Mutating an antibody Fv against a bacterial HxlR-type helix-turn-helix protein

Target, a bacterial HTH hxlR-type domain-containing protein: MSKAIEASTRRPIMRLIDVLGKRWSLRIMWELKDQRMTFRELRTKCDDVSPNSLNSRLKELRLLNLLDHNSEGYGYTKWGHELGEQLVDLNDWSKEWGQSL

Starting antibody, heavy- and light-chain variable domains: VH: EVQLVESGPALVKPTQTLTLTCSFSGFNLSKGYTQVSWIRQPPGKALEWLALIYAGSTSEYITYSSSLKTRLTISKDTSKSQVVLTMTNMDPVDTATYYCARAAGMGHGSRGAFELWGRGTLVTVSS VL: QPVLTQPPSASGTPGQRVTISCSGSSSNFGRSKMSWYQQVPGTAPKLLIYGNSKRFSGVPDRFSGSKSATSASLAISGLQSEDEADYYCAAREKFGNRANVFGGGTKLTVL

The two are predicted to dock like this:
Amino acid sequence: MSKAIEASTRRPIMRLIDVLGKRWSLRIMWELKDQRMTFRELRTKCDDVSPNSLNSRLKELRLLNLLDHNSEGYGYTKWGHELGEQLVDLNDWSKEWGQSL
Amino acid sequence: EVQLVESGPALVKPTQTLTLTCSFSGFNLSKGYTQVSWIRQPPGKALEWLALIYAGSTSEYITYSSSLKTRLTISKDTSKSQVVLTMTNMDPVDTATYYCARAAGMGHGSRGAFELWGRGTLVTVSS
Amino acid sequence: QPVLTQPPSASGTPGQRVTISCSGSSSNFGRSKMSWYQQVPGTAPKLLIYGNSKRFSGVPDRFSGSKSATSASLAISGLQSEDEADYYCAAREKFGNRANVFGGGTKLTVL
């Protein structure tokens, strides 16, 4: 079986993990939870990440249909909103977990 | 002050199409993720959710009550800060107070709950 | 369509604690976030509780919410005469049509 065929049959969670596990991916999703942002605004929110790194992450998140781009900047798609809800839940859990440290 | 105001006819005849408008004041729709729903309440009965739209600058996302989907259309007019509900083929059982309600984005206090409601508008369907 | 079931009525005396239950079907209910609304007759509903247990801004701390996999509860301690109202639970379906659903409502009487 070719690598391309195996990639096309991978479980969706593994495709998600491959992208979200990269540096900045989840940070970008987190910073966009309330509103759209331009590339420059996102760079600032992501600790002045290099333009090349930010652009690569945004491209990958758009290919997953989690983000889109319009005249107001980058923002959540329908699926991005649903994932964002999971991230807020994770944040709520992390507050209780953090107290145990 | 952020407010929602419903407007539309108080009386509709059976088979006619109802058009309701939810107007926002004190709120900017350009960047944020605002959600607006329509909810109705027949006299003396329970609340019934009808439809939801993301009214902000995000990609449009629309959902409908499954039982009423074929009769409902929800849309937005961003230039007027309005959300519009259309309901076709009205019947006397559709007599109710119609509310619009706002839910803020997930990073705000309500996290998708209906934090702000209009006063409602009574629509009577009678021949 | 999913159903949220509430008792049609509840009652208590001033100063008492009252609990209003809300139950739903297991697959979507367990993953959904519950909200609670108060409706004084002749007025629009007001948000009390969101995210299962978080109080909305300006809501007294005598209102509290909780949720398990199969049920949710609104508790009102130190019951006051102005708490006499209708109470609704609500949730959004986690999967499928992603519709919002209200319970049938509970009429609370303060004796």

The site on the target combines a stretch from Leu32 to Arg36, a strand and loop region from Asp68 to Thr77, and a helical face from Lys78 to Asp92. It is rich in acidic residues, with Tyr76, His81, Gly84 and Val88 offering less charged surface.

At the start, heavy-chain Tyr33 and Met106 make the broadest contacts, surrounded by salt bridges from lysines and arginines of both chains. Numbering is sequential along each chain, without an antibody scheme. All structures and binding changes here are computed predictions, and none has been measured.

1. Is the heavy-chain Tyr61→His variant, with light-chain Lys33→Gln/Lys54→Tyr, expected to bind worse than the starting design? No, about equally. Heavy-chain His61 still rests against target Lys78 but lacks the tyrosine's hydrogen bond to Glu82. In the light chain, Gln33 gives up the salt bridge to target Asp89, while Tyr54 gains a hydrogen bond to target Asp92. These changes may offset one another. The starting design remains the running best, on which each new variant is built.

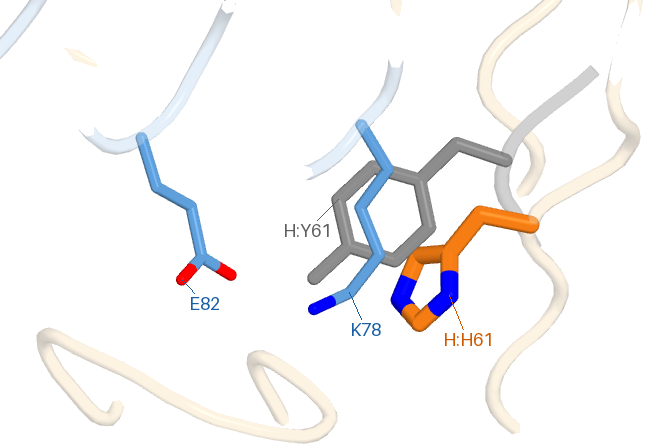
Heavy-chain Tyr61→His beside target Lys78 and Glu82, with the old side chain gray, the new one orange and target residues blue. Here and below, any dashes link polar atoms that lie close in one sampled model; the text counts only contacts that most of the models share.

2. Is heavy-chain Ser59→Met with light-chain Lys94→Ser a stronger predicted binder than the running best? No, equivalent. Heavy-chain position 59, in CDR-H2, trades a hydrogen bond to target Asp68 for contact with Thr77 and His81, which the longer methionine can reach. Light-chain Lys94 only grazes the target, so serine has little to lose. Neither mutation is kept.

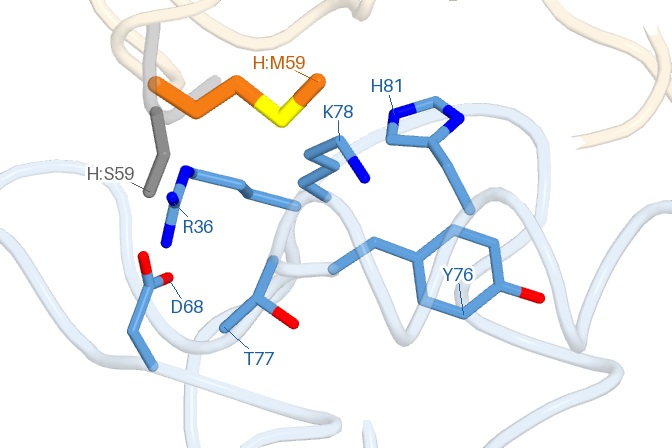
Heavy-chain Ser59→Met near target Asp68, Thr77 and His81.

3. Is the heavy-chain Tyr54→Val/Thr58→Arg/Tyr61→Glu variant predicted to be the better binder here? No, predicted worse. All three mutations lie in CDR-H2. Val54 loses the tyrosine's contact with target His81, and Arg58 brings a positive charge against target Arg36. Glu61 hardly reaches target Lys78 and no longer bonds to Glu82. Lost ring contacts and charge repulsion could both contribute, and the variant is dropped.

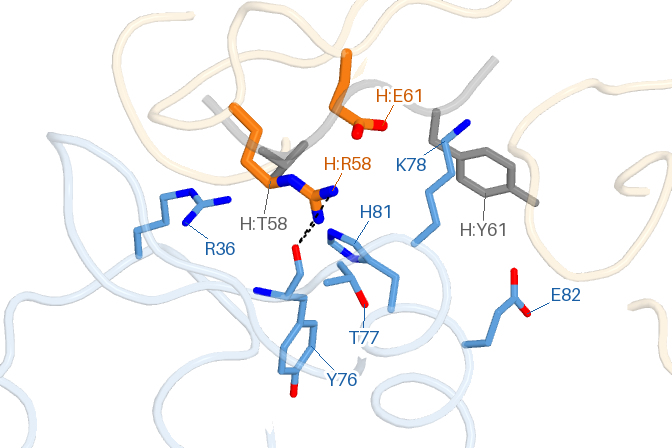
Heavy-chain Thr58→Arg/Tyr61→Glu with target Arg36, Lys78, His81 and Glu82.

4. Is heavy-chain Tyr33→Leu/Thr58→Tyr with light-chain Arg98→Met going to bind worse in the model? Yes, far worse, and the antibody cannot be placed reliably. In the running best, heavy-chain Tyr33 hydrogen-bonds to the backbone of target Leu32 and Tyr76 and lies against Lys33, Asp34, Gln35, Tyr76 and His81. Leucine has neither its ring nor its hydroxyl. Methionine likewise cannot replace the salt bridges from light-chain Arg98 to target Glu82 and Glu85, and heavy-chain Tyr58 adds bulk near target Arg36. The blame cannot be divided among them.

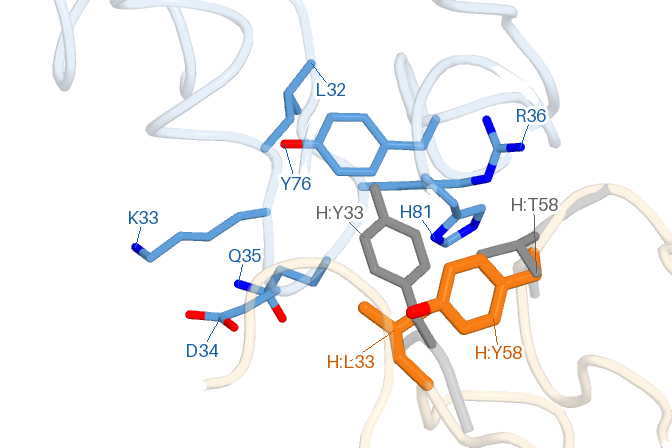
Heavy-chain Tyr33→Leu/Thr58→Tyr, laid onto the earlier design's pose, with target Leu32 to Arg36, Tyr76 and His81.

5. Does the model make heavy-chain Tyr33→Phe/Met106→Gly a stronger binder than the running best? No, weaker. Met106, in CDR-H3, covers a patch formed by target Lys33, Tyr76, His81, Gly84, Glu85 and Val88, which glycine leaves vacant. Heavy-chain Phe33, without the tyrosine's backbone hydrogen bonds, moves onto that same patch. One side chain now serves where two did, which may explain the decline and suggests that the patch welcomes a nonpolar group.

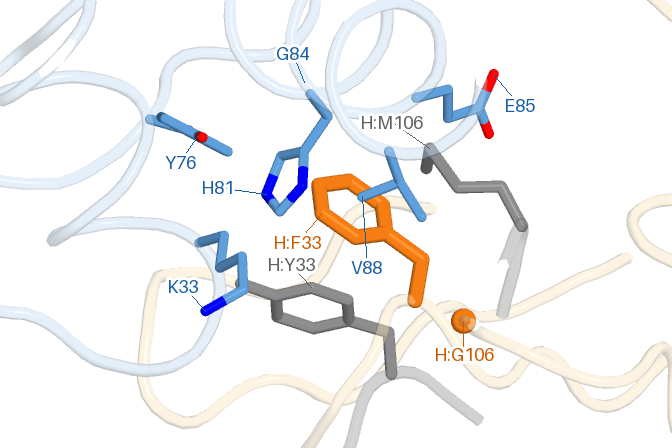
Heavy-chain Tyr33→Phe/Met106→Gly, with the old binder laid onto the new pose, among target Lys33, Tyr76, His81, Gly84, Glu85 and Val88.

6. Is the heavy-chain Lys31→Arg/Tyr54→Ile/Thr58→Ser variant predicted to be the better binder? No, predicted comparable. Arg31, in CDR-H1, keeps the backbone hydrogen bond to target Arg36 and the salt bridge to Glu41, and also pairs with Glu72. Heavy-chain Ile54 preserves the contact with target His81, while heavy-chain Ser58 stays peripheral. The contacts do not explain why the added bonds bring no gain, and the running best stands.

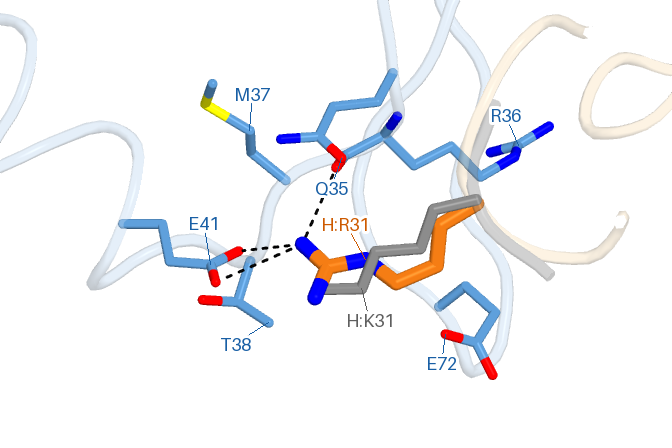
Heavy-chain Lys31→Arg near target Arg36, Glu41 and Glu72.

7. Is heavy-chain Ser30→Arg/Lys31→Glu/Gly107→Tyr expected to bind worse? Yes, worse. Glu31 loses the links to target Arg36 and Glu41, plausibly because an acid is unwelcome near target Glu41 and Glu72. Heavy-chain Arg30 only brushes target Asp34. Heavy-chain Tyr107 exchanges the glycine's backbone hydrogen bond to target Asp34 for contact with Trp30, Lys33 and Val88. The charge reversal is a reasonable suspect, though it is not tested alone.

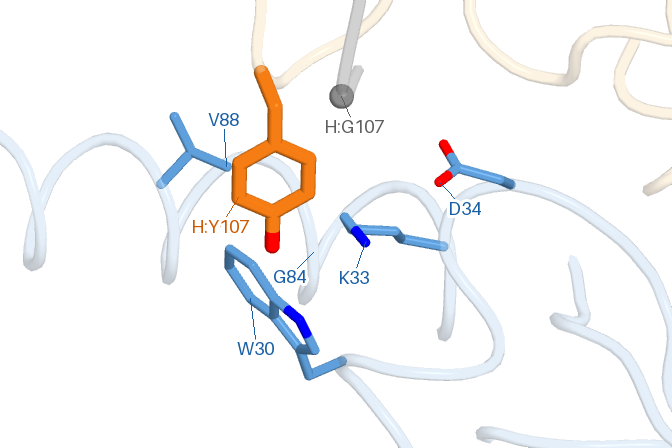
Heavy-chain Gly107→Tyr with target Trp30, Lys33, Asp34 and Val88.

8. Is heavy-chain Tyr33→His/Ser57→Pro/Gly107→Arg a stronger predicted binder than the running best? No, much weaker, with no dependable arrangement of the complex. Histidine is probably too short to reproduce the bonds from heavy-chain Tyr33 to the target backbone. Proline restricts CDR-H2 near target Arg36, and arginine puts a long, charged side chain where heavy-chain Gly107 approaches target Asp34. Any of these could disturb the fit.

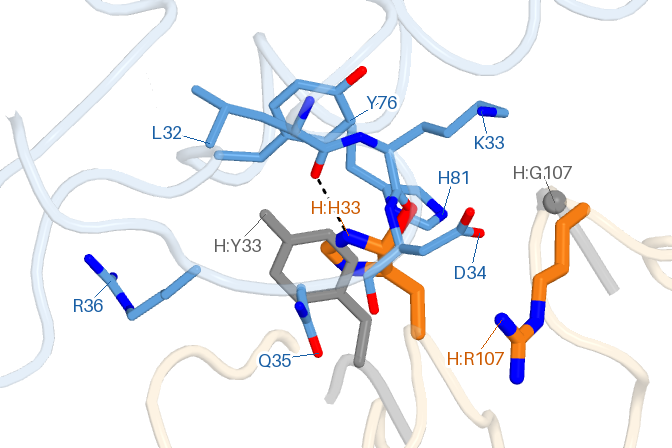
Heavy-chain Tyr33→His/Gly107→Arg with target Leu32 to Arg36, Tyr76 and His81.

9. Is heavy-chain Tyr61→Arg with light-chain Lys54→Arg predicted to be the better binder here? No, predicted worse. Heavy-chain Arg61 lies against target Lys78, itself positive, and loses the hydrogen bond to Glu82. Light-chain Arg54 gains a salt bridge to target Asp92 but comes close to the like charge of target Lys95. Taken with variants 1 and 3, this hints that heavy-chain position 61 prefers a ring to a charge of either sign.

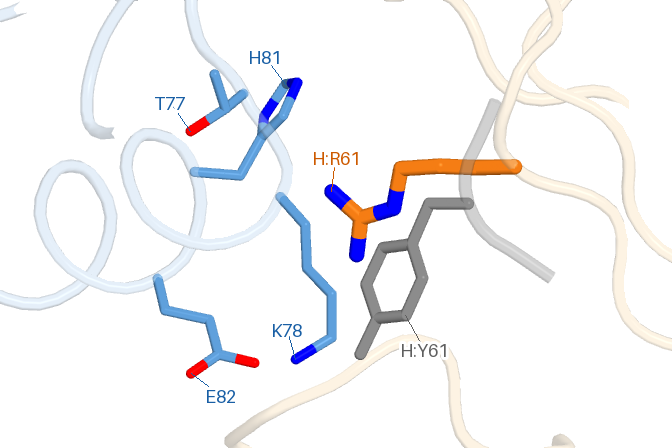
Heavy-chain Tyr61→Arg beside target Lys78, His81 and Glu82.

10. Will heavy-chain Tyr33→Arg/Met106→Ala with light-chain Lys94→Ser bind worse, as modelled? Yes, far worse, and the model settles on no convincing complex. The light-chain mutation also appears in the neutral variant 2, so suspicion falls on the heavy-chain pair. Arginine replaces a ring beside target Lys33 with a positive charge, and alanine offers little to cover the patch around target Gly84.

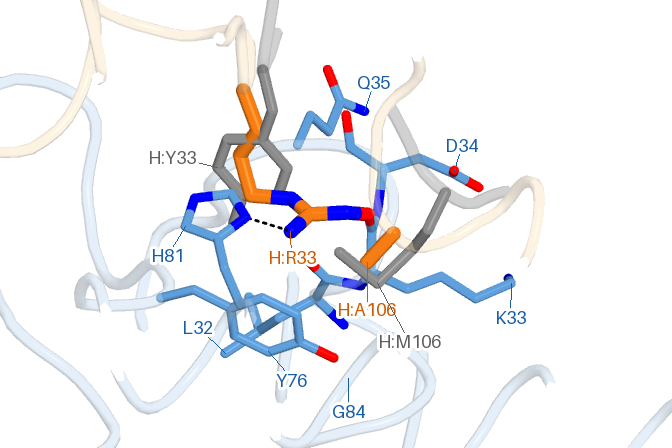
Heavy-chain Tyr33→Arg/Met106→Ala with target Leu32, Lys33, Tyr76, His81 and Gly84.

11. Is heavy-chain Gly32→Ala/Tyr33→Trp with light-chain Lys94→Arg computed to be a stronger binder than the running best? No, weaker. Heavy-chain Trp33 spreads over more of the target, reaching Arg36 and Gly75, and keeps the bond to the Leu32 backbone but loses the one to Tyr76. Heavy-chain Ala32 remains marginal, and light-chain Arg94 makes no lasting contact. A larger ring may be a poor substitute for a well-placed hydroxyl.

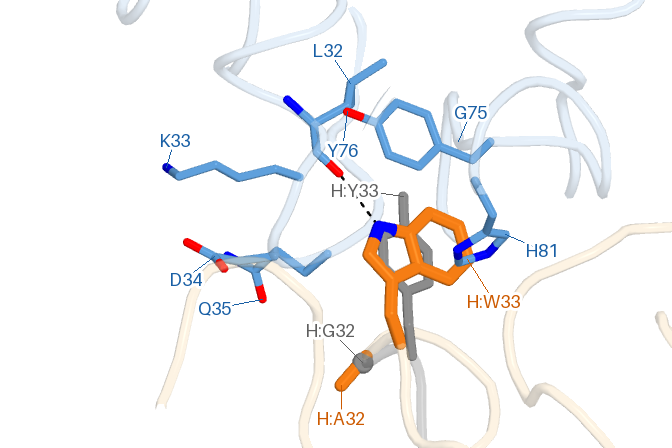
Heavy-chain Gly32→Ala/Tyr33→Trp with target Leu32 to Gln35, Gly75, Tyr76 and His81.

12. Is the heavy-chain Ser30→Phe/Tyr33→Glu/Arg111→Thr variant predicted to be the better binder? No, predicted far worse, and its position on the target is uncertain. Glutamate puts an acid where the tyrosine ring lay against target Asp34. Threonine cannot make the salt bridge from heavy-chain Arg111 to target Asp92, and phenylalanine adds bulk near target Glu72. Replacing heavy-chain Tyr33 is the feature common to every variant so far that cannot be placed.

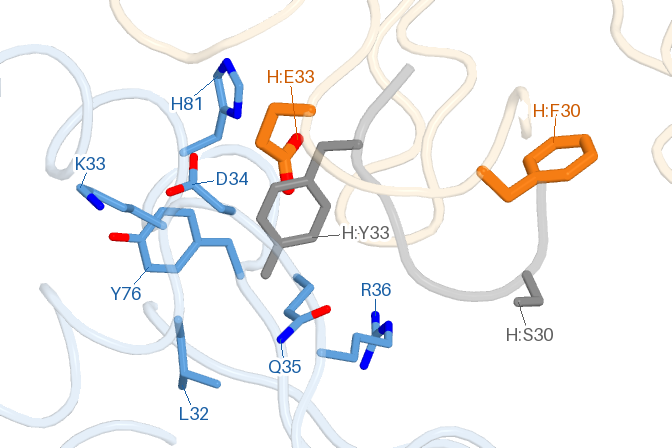
Heavy-chain Ser30→Phe/Tyr33→Glu with target Leu32 to Arg36, Tyr76 and His81.

13. Is heavy-chain Gly107→Pro/Arg111→Asn expected to bind worse? No, about equally. Pro107 rests against target Asp34 in place of the glycine's backbone hydrogen bond. Heavy-chain Asn111 gives up both the contact with target Val88 and the salt bridge to Asp92. Neither bond seems essential, although a new backbone hydrogen bond from heavy-chain Ser30 to target Asn70 may compensate. The running best is unchanged.

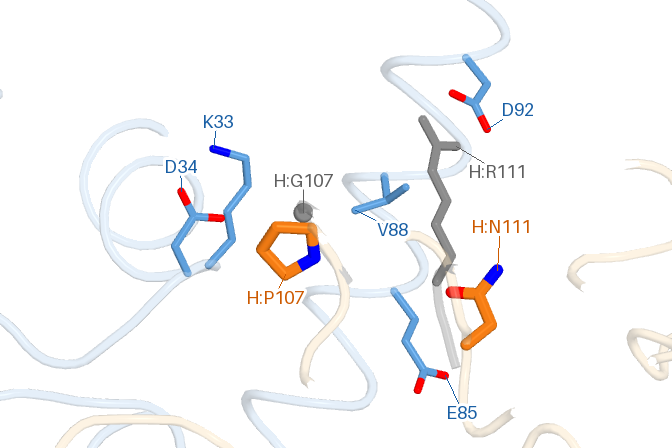
Heavy-chain Gly107→Pro/Arg111→Asn with target Asp34, Glu85, Val88 and Asp92.

14. Is heavy-chain Lys31→Glu/Arg111→Val a stronger predicted binder than the running best? No, weaker. Glu31 loses its hold on target Arg36 and Glu41, while heavy-chain Val111 leaves target Val88 and Asp92 to lie against Glu85. Variant 13 tolerates losing this arginine, and variant 7 shares both the glutamate and the decline, so heavy-chain Glu31 is the likelier cause.

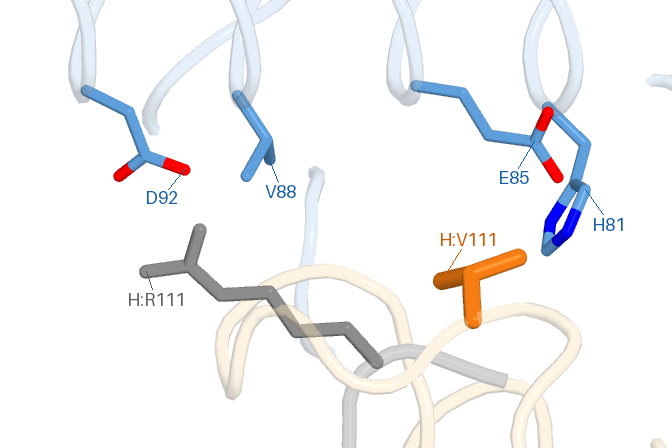
Heavy-chain Arg111→Val near target Glu85, Val88 and Asp92.

15. Is the heavy-chain Lys31→Arg/Gly107→Ile variant predicted to be the better binder here? No, predicted comparable. Arg31 again pairs with target Glu41 and Glu72. Heavy-chain Ile107 trades the backbone bond to target Asp34 for contact with Trp30 and Lys33. Exposed salt bridges compete with water, which may be why the added one brings no clear benefit. Neither mutation is carried forward.

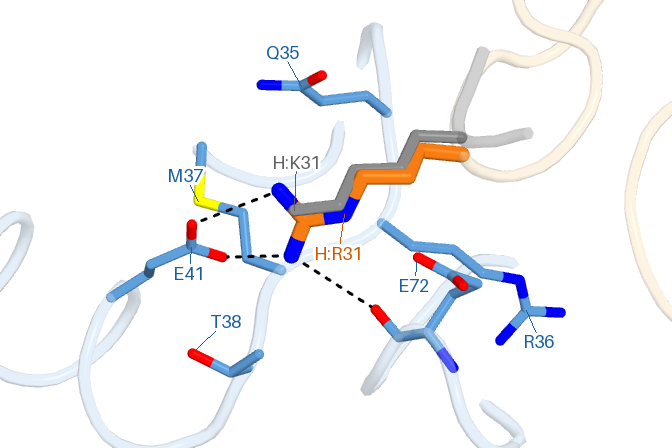
Heavy-chain Lys31→Arg with target Gln35, Arg36, Glu41 and Glu72.

16. Is heavy-chain His108→Val with light-chain Lys94→Arg going to bind worse in the model? No, better. His108 only grazes target Asp34, but the antibody now shifts, and Val108 settles against target Lys33, Tyr76, His81, Gly84 and Glu85. This is largely the patch that heavy-chain Met106 covers in the starting design. The valine also forms a backbone hydrogen bond with target Lys33, and heavy-chain Ser30 gains backbone bonds to target Arg36 and Asn70. Heavy-chain Ser59 and Tyr61 lose their hydrogen bonds. Light-chain Arg94 hardly meets the target, so the compact, nonpolar valine is the more plausible source of the gain, though it is not isolated. Both mutations enter the new running best.

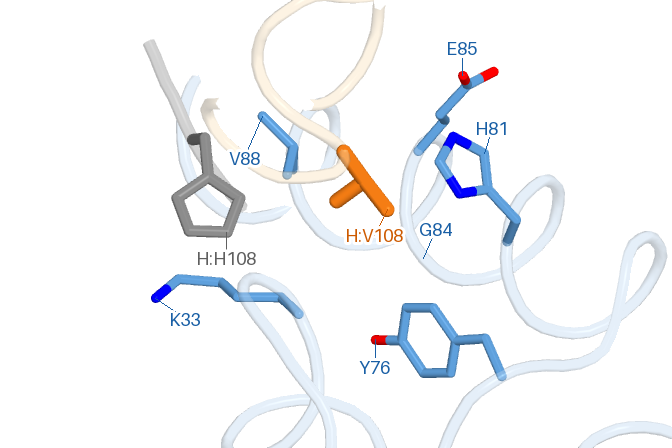
Heavy-chain His108→Val, with the old binder laid onto the new pose, among target Lys33, Tyr76, His81, Gly84 and Glu85.

17. Is heavy-chain Val108→Pro/Gly109→Arg/Arg111→Tyr a stronger predicted binder than the running best? Yes, stronger. Pro108 loses the backbone bond to target Lys33 but keeps the patch and extends to Val88, and its ring may stiffen CDR-H3. Where the glycine only skims target Val88, heavy-chain Arg109 lies against it and forms a salt bridge with Asp34. Heavy-chain Arg111, which in the shifted pose touches target Glu85 and pairs with Asp89, gives way to a tyrosine that covers target Glu85, Val88 and Asp89 and hydrogen-bonds to Asp89. Fuller coverage of this helix probably helps, with the credit belonging to the set. All three mutations are kept.

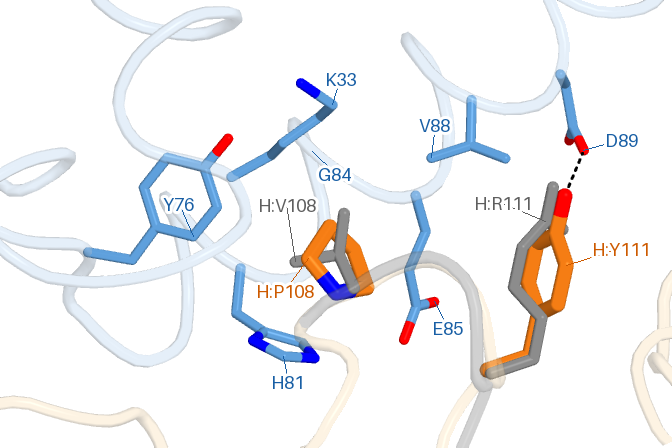
Heavy-chain Val108→Pro/Arg111→Tyr with target Lys33, Tyr76, His81, Glu85, Val88 and Asp89.

Variant 17 is the overall best, predicted to bind far better than the starting design and with a confidently modelled interface. It carries heavy-chain His108→Pro/Gly109→Arg/Arg111→Tyr and light-chain Lys94→Arg.

Final antibody: VH: EVQLVESGPALVKPTQTLTLTCSFSGFNLSKGYTQVSWIRQPPGKALEWLALIYAGSTSEYITYSSSLKTRLTISKDTSKSQVVLTMTNMDPVDTATYYCARAAGMGPRSYGAFELWGRGTLVTVSS VL: QPVLTQPPSASGTPGQRVTISCSGSSSNFGRSKMSWYQQVPGTAPKLLIYGNSKRFSGVPDRFSGSKSATSASLAISGLQSEDEADYYCAARERFGNRANVFGGGTKLTVL

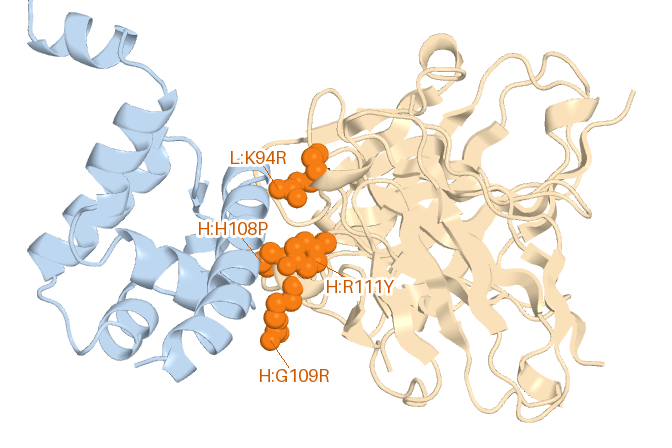
The whole final complex, with the target pale blue, the antibody pale orange and side chains that differ from the start as orange spheres.

Against this target, the predictions favor two neighboring anchors. One is heavy-chain Tyr33, with its ring against target Lys33 to Gln35 and hydrogen bonds to the backbone of Leu32 and Tyr76. The other is a compact nonpolar residue at heavy-chain position 108, proline or valine, on the patch around target Tyr76, His81 and Gly84. Beside it, the favored combination has heavy-chain Arg109 facing target Asp34 and heavy-chain Tyr111 across target Glu85, Val88 and Asp89.

At the rim, the predictions favor lysine or arginine at heavy-chain position 31, with its backbone bonded to target Arg36, and a ring at heavy-chain position 61 against target Lys78. The best design also has light-chain Lys33, Lys54 and Arg98 paired with target Asp89, Asp92 and Glu82, respectively, although extra salt bridges do not reliably improve predicted binding. The changes to avoid, each seen only alongside other mutations, are replacing heavy-chain Tyr33, putting an acid at heavy-chain position 31, stripping back the side chain that covers the patch, and pressing positive charges against target Arg36 or Lys78.